Interviewer: The target is the bacterial ribonuclease VapC: MRYLVDADWLIDATVGRPAAVRTLDCLSTDGLAVSIIAVAEIYEGAFATADPAATLAAFREFLGSYAILPLTDPIIERFARPRAAPRQQGHLIPDMDLLIAATAVEEDLTLVSRNLRHFERIPNLKRYQSS

The starting binder is a nanobody: QVQLVESGGGSVQAGGSLRLSCAASGSTLFIFQIGWFRQAPGKEREGVAALRIRSGKTYYANSVKGRFTVSLDNAKNTVYLQMNSLKPEDTALYYCAAKYPLPFGPLDPDNYRYWGQGTQVTVSA

This is the structural model for those sequences.
């Protein structure tokens, strides 16, 4: 298991967007995992569609081939440390992103996400750079 | 890229049977559904049957329910359409098509990304 894939790439792959399909196909031989937090974001997207029940079923079918990583106590501890910092440091990472990043660091995985700016400030986080 | 090759078309008398095959190759990791479509001369392409590859769930147009069966051979990466009790109105060019997990619409041709070249089925009275 080498990569942790964020919701944005997974959603794009489900509708066949070429960059996502090509990239995830290429990376799949090295092992792809998905955070339970990314699953929550994917499921949220289903409720914004014209047929949420069918969309949710398709997402479950799609996600059934991935290792879904739970939140563990060490992951939660890693998540909690940056949140104790004073607000006046001026850079808030959204909770969902911070939980995904904590999962990637704790499991020693490379994060695959389009939203790299949110993750630039997280120490020890390996990030996939697409060309 | 995904390539689809149909085979098994031909001529048969009403009441007869044919089995169509659709062999898929190429970059199929995200192909989650195979559908069968048909187009008679002067008519629009219509959905006949579809199969969700991972779940095995099947869908049929009302005009073919009970007569046609779609199935999958994972080892050969091939989907079959068994057509029984054929009628002259089943005469058409039959296509297989493939799509990504979404949008769902199993018999809507607009939802399918990749198409085969088609195989002719002719049913004489």

All structures and outcomes here are computed, not measured.

Numbering each chain sequentially, the first design changes the binder's R to Y at position 52, S to H at position 55 and Y to N at position 100. What happens?

Designer: In CDR2, R52 forms a salt bridge and S55 hydrogen bonds with target E61, while Y100 in CDR3 rests against target V15, G16 and V21. The predicted effect is strongly negative, and the binder cannot be placed reliably. Either patch could be responsible. The starting design remains the incumbent.

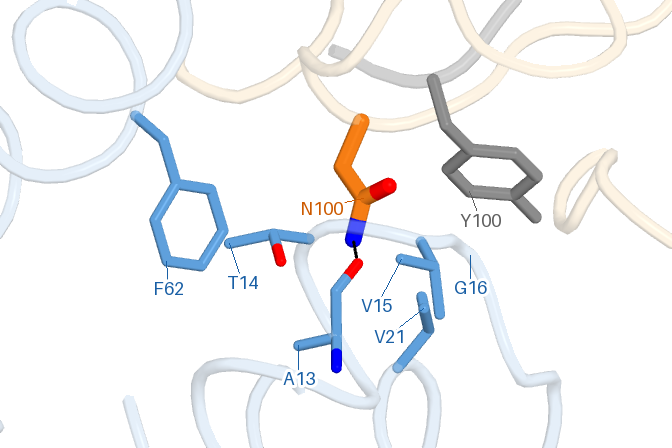
Y to N at position 100 near target V15, G16 and V21, with the old side chain gray, the new orange and target residues blue. These views use one predicted model apiece and draw its polar contacts as dashes; the text follows the consensus of the predictions, so the two can differ.

Interviewer: What about R to G at position 54?

Designer: This CDR2 arginine lies against target E61 and hydrogen bonds to target S65. The edit is predicted to impair binding severely, leaving the docking uncertain. Glycine has no side chain to make those contacts and may also loosen the loop.

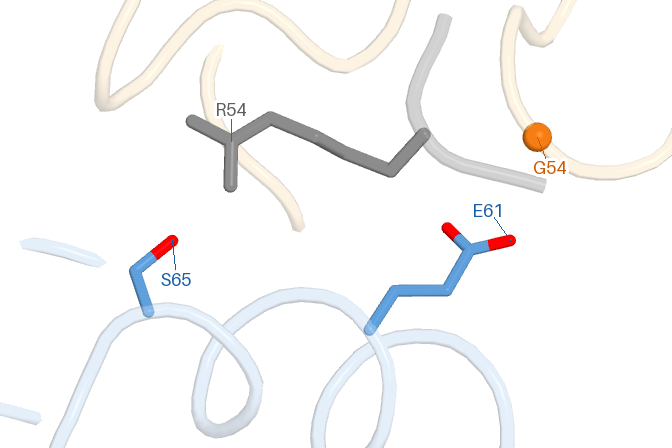
R to G at position 54, beside target E61 and S65.

Interviewer: And S to D at position 55?

Designer: The serine hydrogen bonds to target E61, partly through backbone. The predicted effect is strongly negative, with no dependable arrangement. Aspartate probably repels the like-charged glutamate.

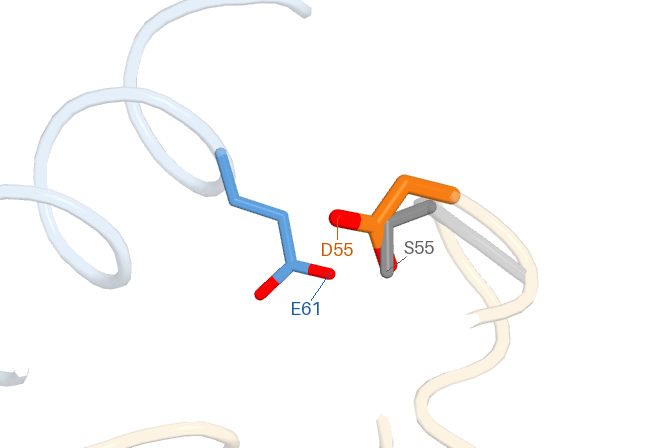
S to D at position 55, overlaid on the earlier pose beside target E61.

Interviewer: How does R to A at position 52 fare?

Designer: It removes the salt bridge to target E61 and is predicted to impair binding, though less drastically. Placement is again uncertain. With the rest of the binder unchanged, that charge pair seems useful.

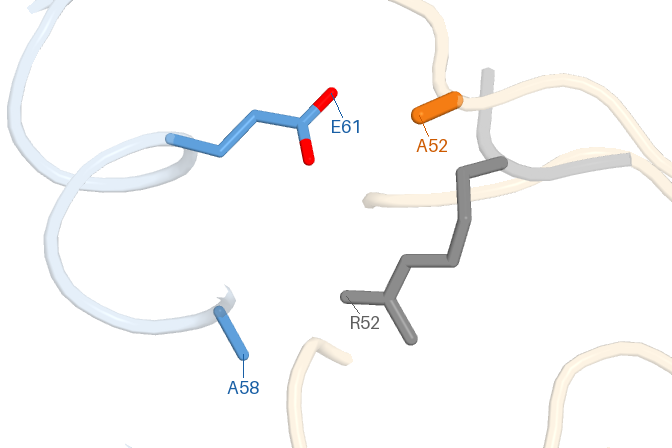
R to A at position 52, near target A58 and E61.

Interviewer: Next come S to K at position 55, Y to G at position 100 and L to G at position 102.

Designer: S55 meets target E61, and Y100 the patch around target V15. L102 in CDR3 shares a backbone hydrogen bond with target T14 and nestles among target T14, T55, A58 and F59. The predicted effect is strongly negative, and no clear complex emerges. Two glycines plausibly strip away packing and slacken CDR3, though lysine may contribute.

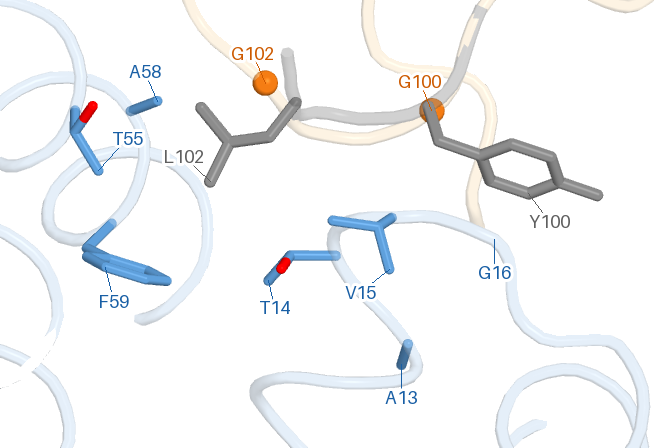
L to G at position 102 and Y to G at position 100, overlaid on the earlier pose near target T14, V15 and F59.

Interviewer: What of F to L at position 32 with F to M at position 104?

Designer: F32 in CDR1 contacts target E61 and F62, and F104 in CDR3 touches target A54. The pair is predicted to impair binding greatly, with no settled geometry. Both replacements are hydrophobic, so shape may matter at one or both sites.

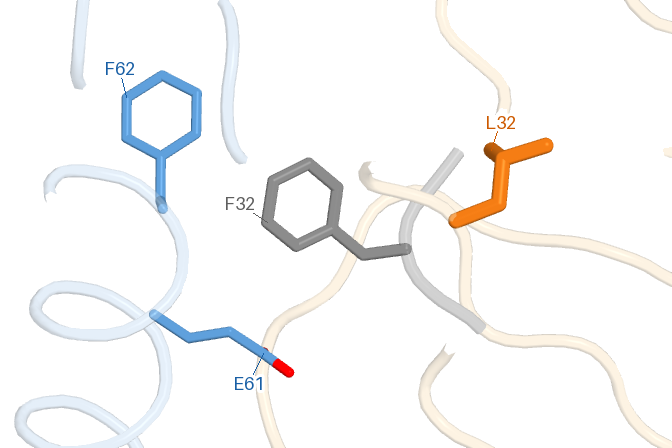
F to L at position 32, overlaid on the earlier pose beside target E61 and F62.

Interviewer: And F to Y at position 32 with R to N at position 54?

Designer: Both original residues touch target E61, with F32 also reaching target F62, and R54 target S65. The predicted effect is strongly negative, and the pose is unreliable. The added hydroxyl may fit poorly, or asparagine may be too short.

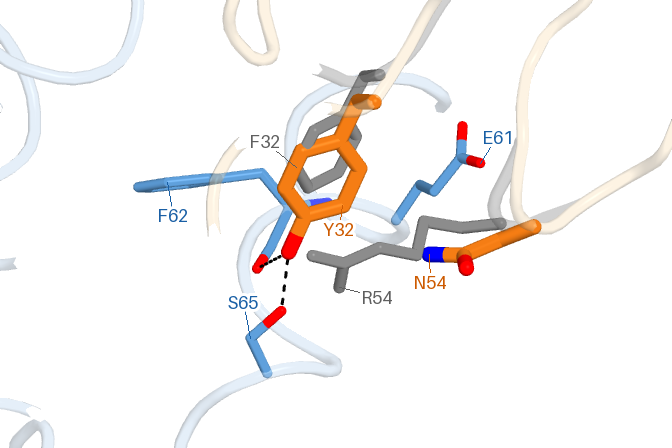
F to Y at position 32 and R to N at position 54, near target E61, F62 and S65.

Interviewer: What does F to L at position 32 do alone?

Designer: Replacing the ring beside target E61 and F62 is predicted to impair binding severely, even with binder F104 intact. No trustworthy placement results. Leucine probably cannot reproduce phenylalanine's broad, flat surface.

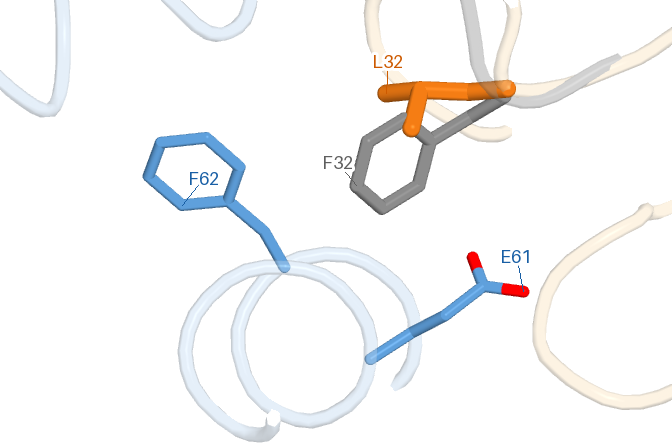
F to L at position 32, laid onto the earlier pose near target E61 and F62.

Interviewer: How about F to K at position 32, L to V at position 102 and R to L at position 113?

Designer: F32 adjoins target F62, L102 adjoins target T14, and R113 in CDR3 hydrogen bonds to the backbone of target V15 and G16. The predicted effect is strongly negative, with the docking unresolved. Putting a charge against an aromatic ring is one plausible cause, but the edits cannot be separated.

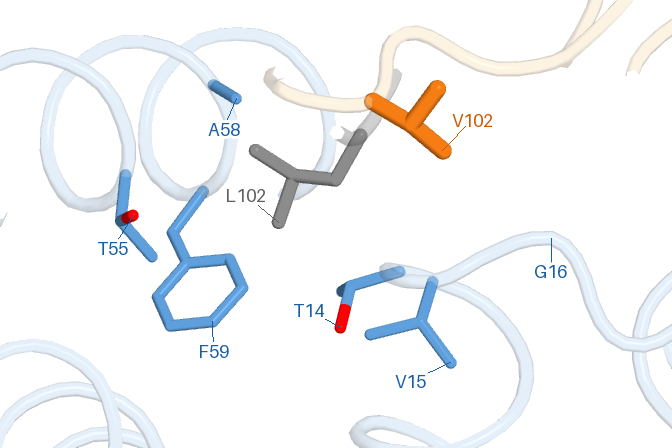
L to V at position 102, near target T14, T55, A58 and F59.

Interviewer: Next are L to R at position 29 and P to M at position 101.

Designer: L29 in CDR1 touches target D25, and P101 in CDR3 touches target T14. The predicted effect is positive, making this the incumbent. R29 forms a salt bridge with target D25 and reaches target S28. M101 makes a backbone hydrogen bond with target T14 and fits against target T14, A58, F59 and F62.

Its neighbours adjust: binder F32 trades target F62 for A58, and binder L102 trades target T55 and A58 for V15. Arginine complements the acid, while methionine offers nonpolar reach and the backbone NH that proline lacks. Either or both may explain the gain.

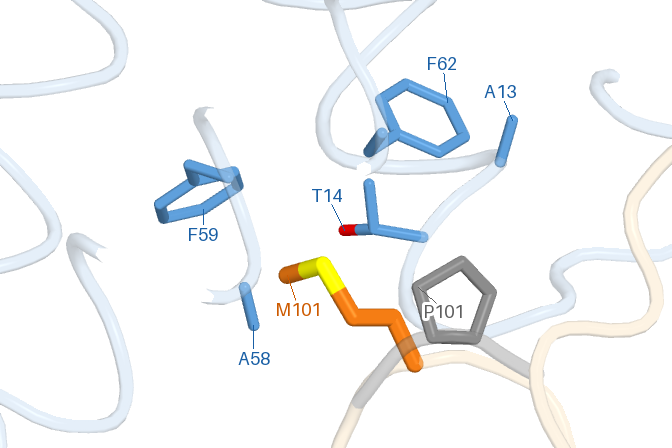
P to M at position 101, among target T14, A58, F59 and F62.

Interviewer: On that incumbent, what about L to F at position 102 and F to I at position 104?

Designer: L102 now bonds to the backbone of target T14 and touches target V15, while F104 meets target A54. These edits are predicted to impair binding greatly, leaving no credible pose. The ring may crowd the loop, or isoleucine's branching near the backbone may fit badly.

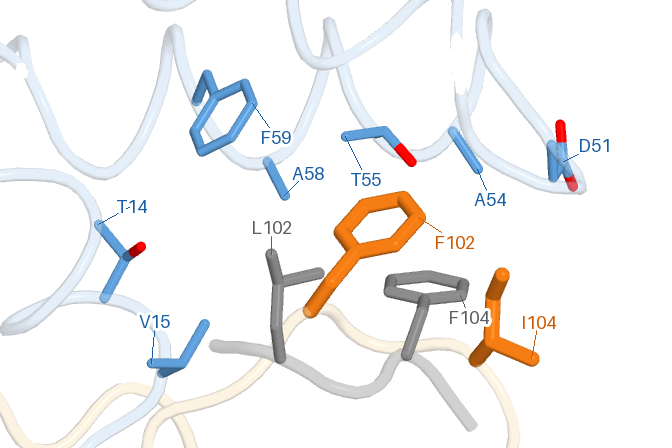
L to F at position 102 and F to I at position 104, near target T14, V15 and A54.

Interviewer: And M to K at position 101?

Designer: Methionine sits among target T14, A58, F59 and F62. The predicted effect is strongly negative, and the binder's position becomes uncertain. Lysine has similar reach, so burying its charge in this largely nonpolar pocket is the likely problem.

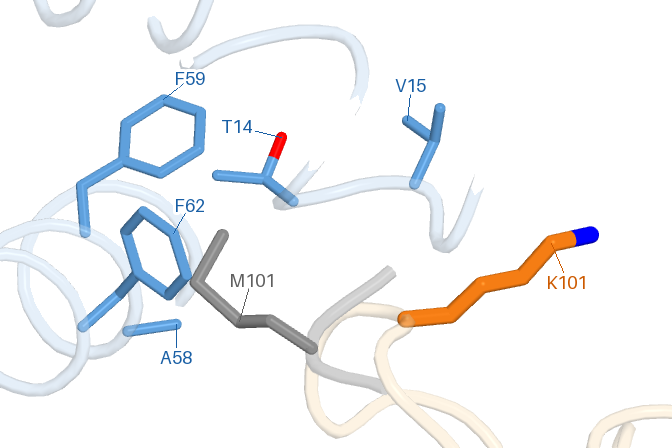
M to K at position 101, among target T14, A58, F59 and F62.

Interviewer: What follows from S to W at position 55, M to D at position 101 and L to Y at position 102?

Designer: S55 bonds to target E61, while M101 and L102 hold the backbone of target T14 and nearby nonpolar side chains. The design is predicted to impair binding severely, with no convincing complex. A buried aspartate or either bulky ring could be responsible.

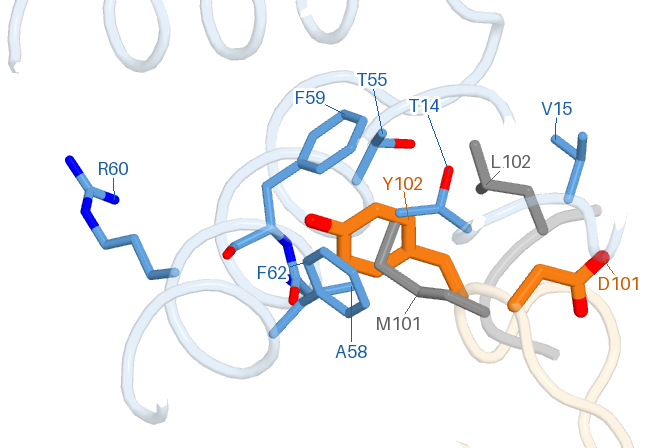
L to Y at position 102 and M to D at position 101, overlaid on the earlier pose near target T14, V15, F59 and F62.

Interviewer: How does F to L at position 104 fare?

Designer: Phenylalanine contacts only target A54. The edit is predicted to improve binding and joins the incumbent. Leucine touches both target A54 and T55, suggesting that its smaller shape sits better against this helix.

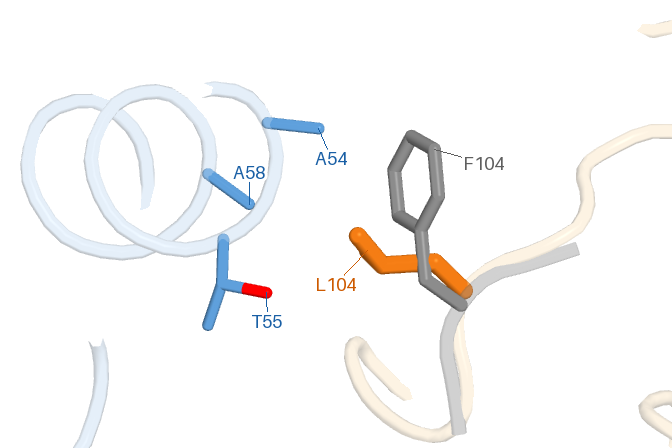
F to L at position 104, beside target A54, T55 and A58.

Interviewer: And R to S at position 52?

Designer: Arginine lies along target E61 and forms the salt bridge. The predicted effect is strongly negative. Serine only grazes the glutamate, and apparently nothing in this design makes up for the loss.

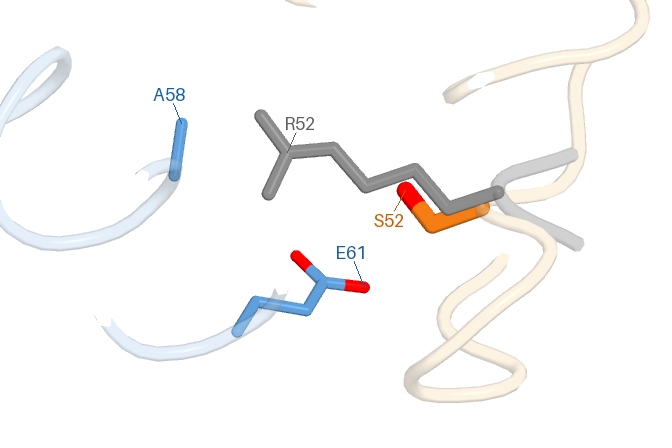
R to S at position 52, near target A58 and E61.

Interviewer: Suppose R to S at position 52 comes with Q to A at position 33 and P to G at position 106?

Designer: R52 pairs with target E61, but neither Q33 in CDR1 nor P106 in CDR3 has a lasting target contact. The predicted effect is roughly neutral, so the incumbent stays. S52 hydrogen bonds to target E61, and binder R54 gains packing against target F62 and a hydrogen bond to its backbone. Binder R113 loses its bond to target G16. A33 and G106 still make no consistent contact, so any compensation is probably indirect, perhaps through loop shape.

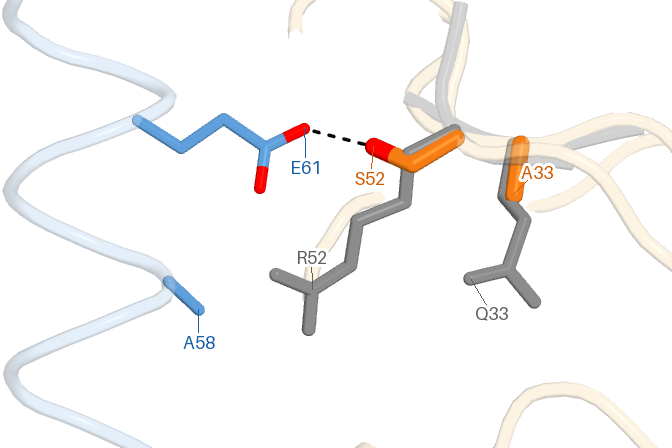
R to S at position 52 and Q to A at position 33, with target A58 and E61.

Interviewer: What about R to S at position 52, P to G at position 106 and R to S at position 113?

Designer: R52 pairs with target E61, P106 has no regular partner, and R113 bonds to the backbone of target V15 and G16. The predicted effect is positive, and all three edits enter the incumbent. S52 only brushes target E61, G106 and S113 make no persistent contact, and binder R54 now leans on target F62. These contacts do not explain the gain. Glycine at 106 appears in both designs that tolerate S52, but is never tested alone.

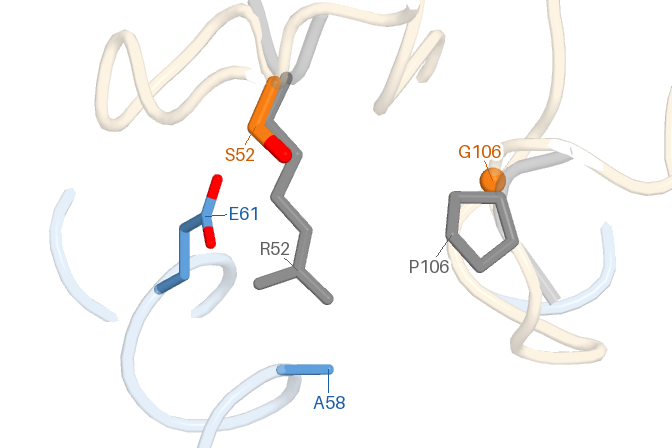
R to S at position 52 and P to G at position 106, with target A58 and E61.

Interviewer: Which design is best overall?

Designer: This last one, carrying R29, S52, M101, L104, G106 and S113. It is predicted to bind far better than the start, with a confidently modelled interface.

Its sequence is: QVQLVESGGGSVQAGGSLRLSCAASGSTRFIFQIGWFRQAPGKEREGVAALSIRSGKTYYANSVKGRFTVSLDNAKNTVYLQMNSLKPEDTALYYCAAKYMLPLGGLDPDNYSYWGQGTQVTVSA

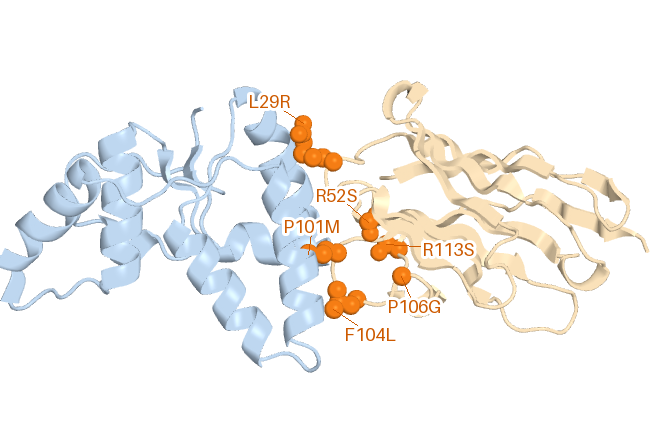
The final complex, with the target pale blue, the binder pale orange and side chains that differ from the start as orange spheres.

Interviewer: So what does this target want from a binder?

Designer: The predictions favor a nonpolar centre with polar contacts around it. In CDR3, that means methionine at 101 against target A58, F59 and F62, backbone hydrogen bonds from M101 and L102 to target T14, and leucine at 104 against target A54 and T55. Binder F30, F32 and Y100 supply aromatic packing, although only F32 is tested alone.

Around that centre, they favor a long arginine at 54 and a small, hydrogen-bonding serine at 55 beside target E61. Arginine at 29 pairs with target D25, though its benefit cannot be separated from that of M101.

They disfavor charge at 101, an acid at 55, leucine at 32 and glycine at 54. Shortening R52 is unfavorable alone but acceptable in some combinations, so that position is best judged together with the rest of the binder.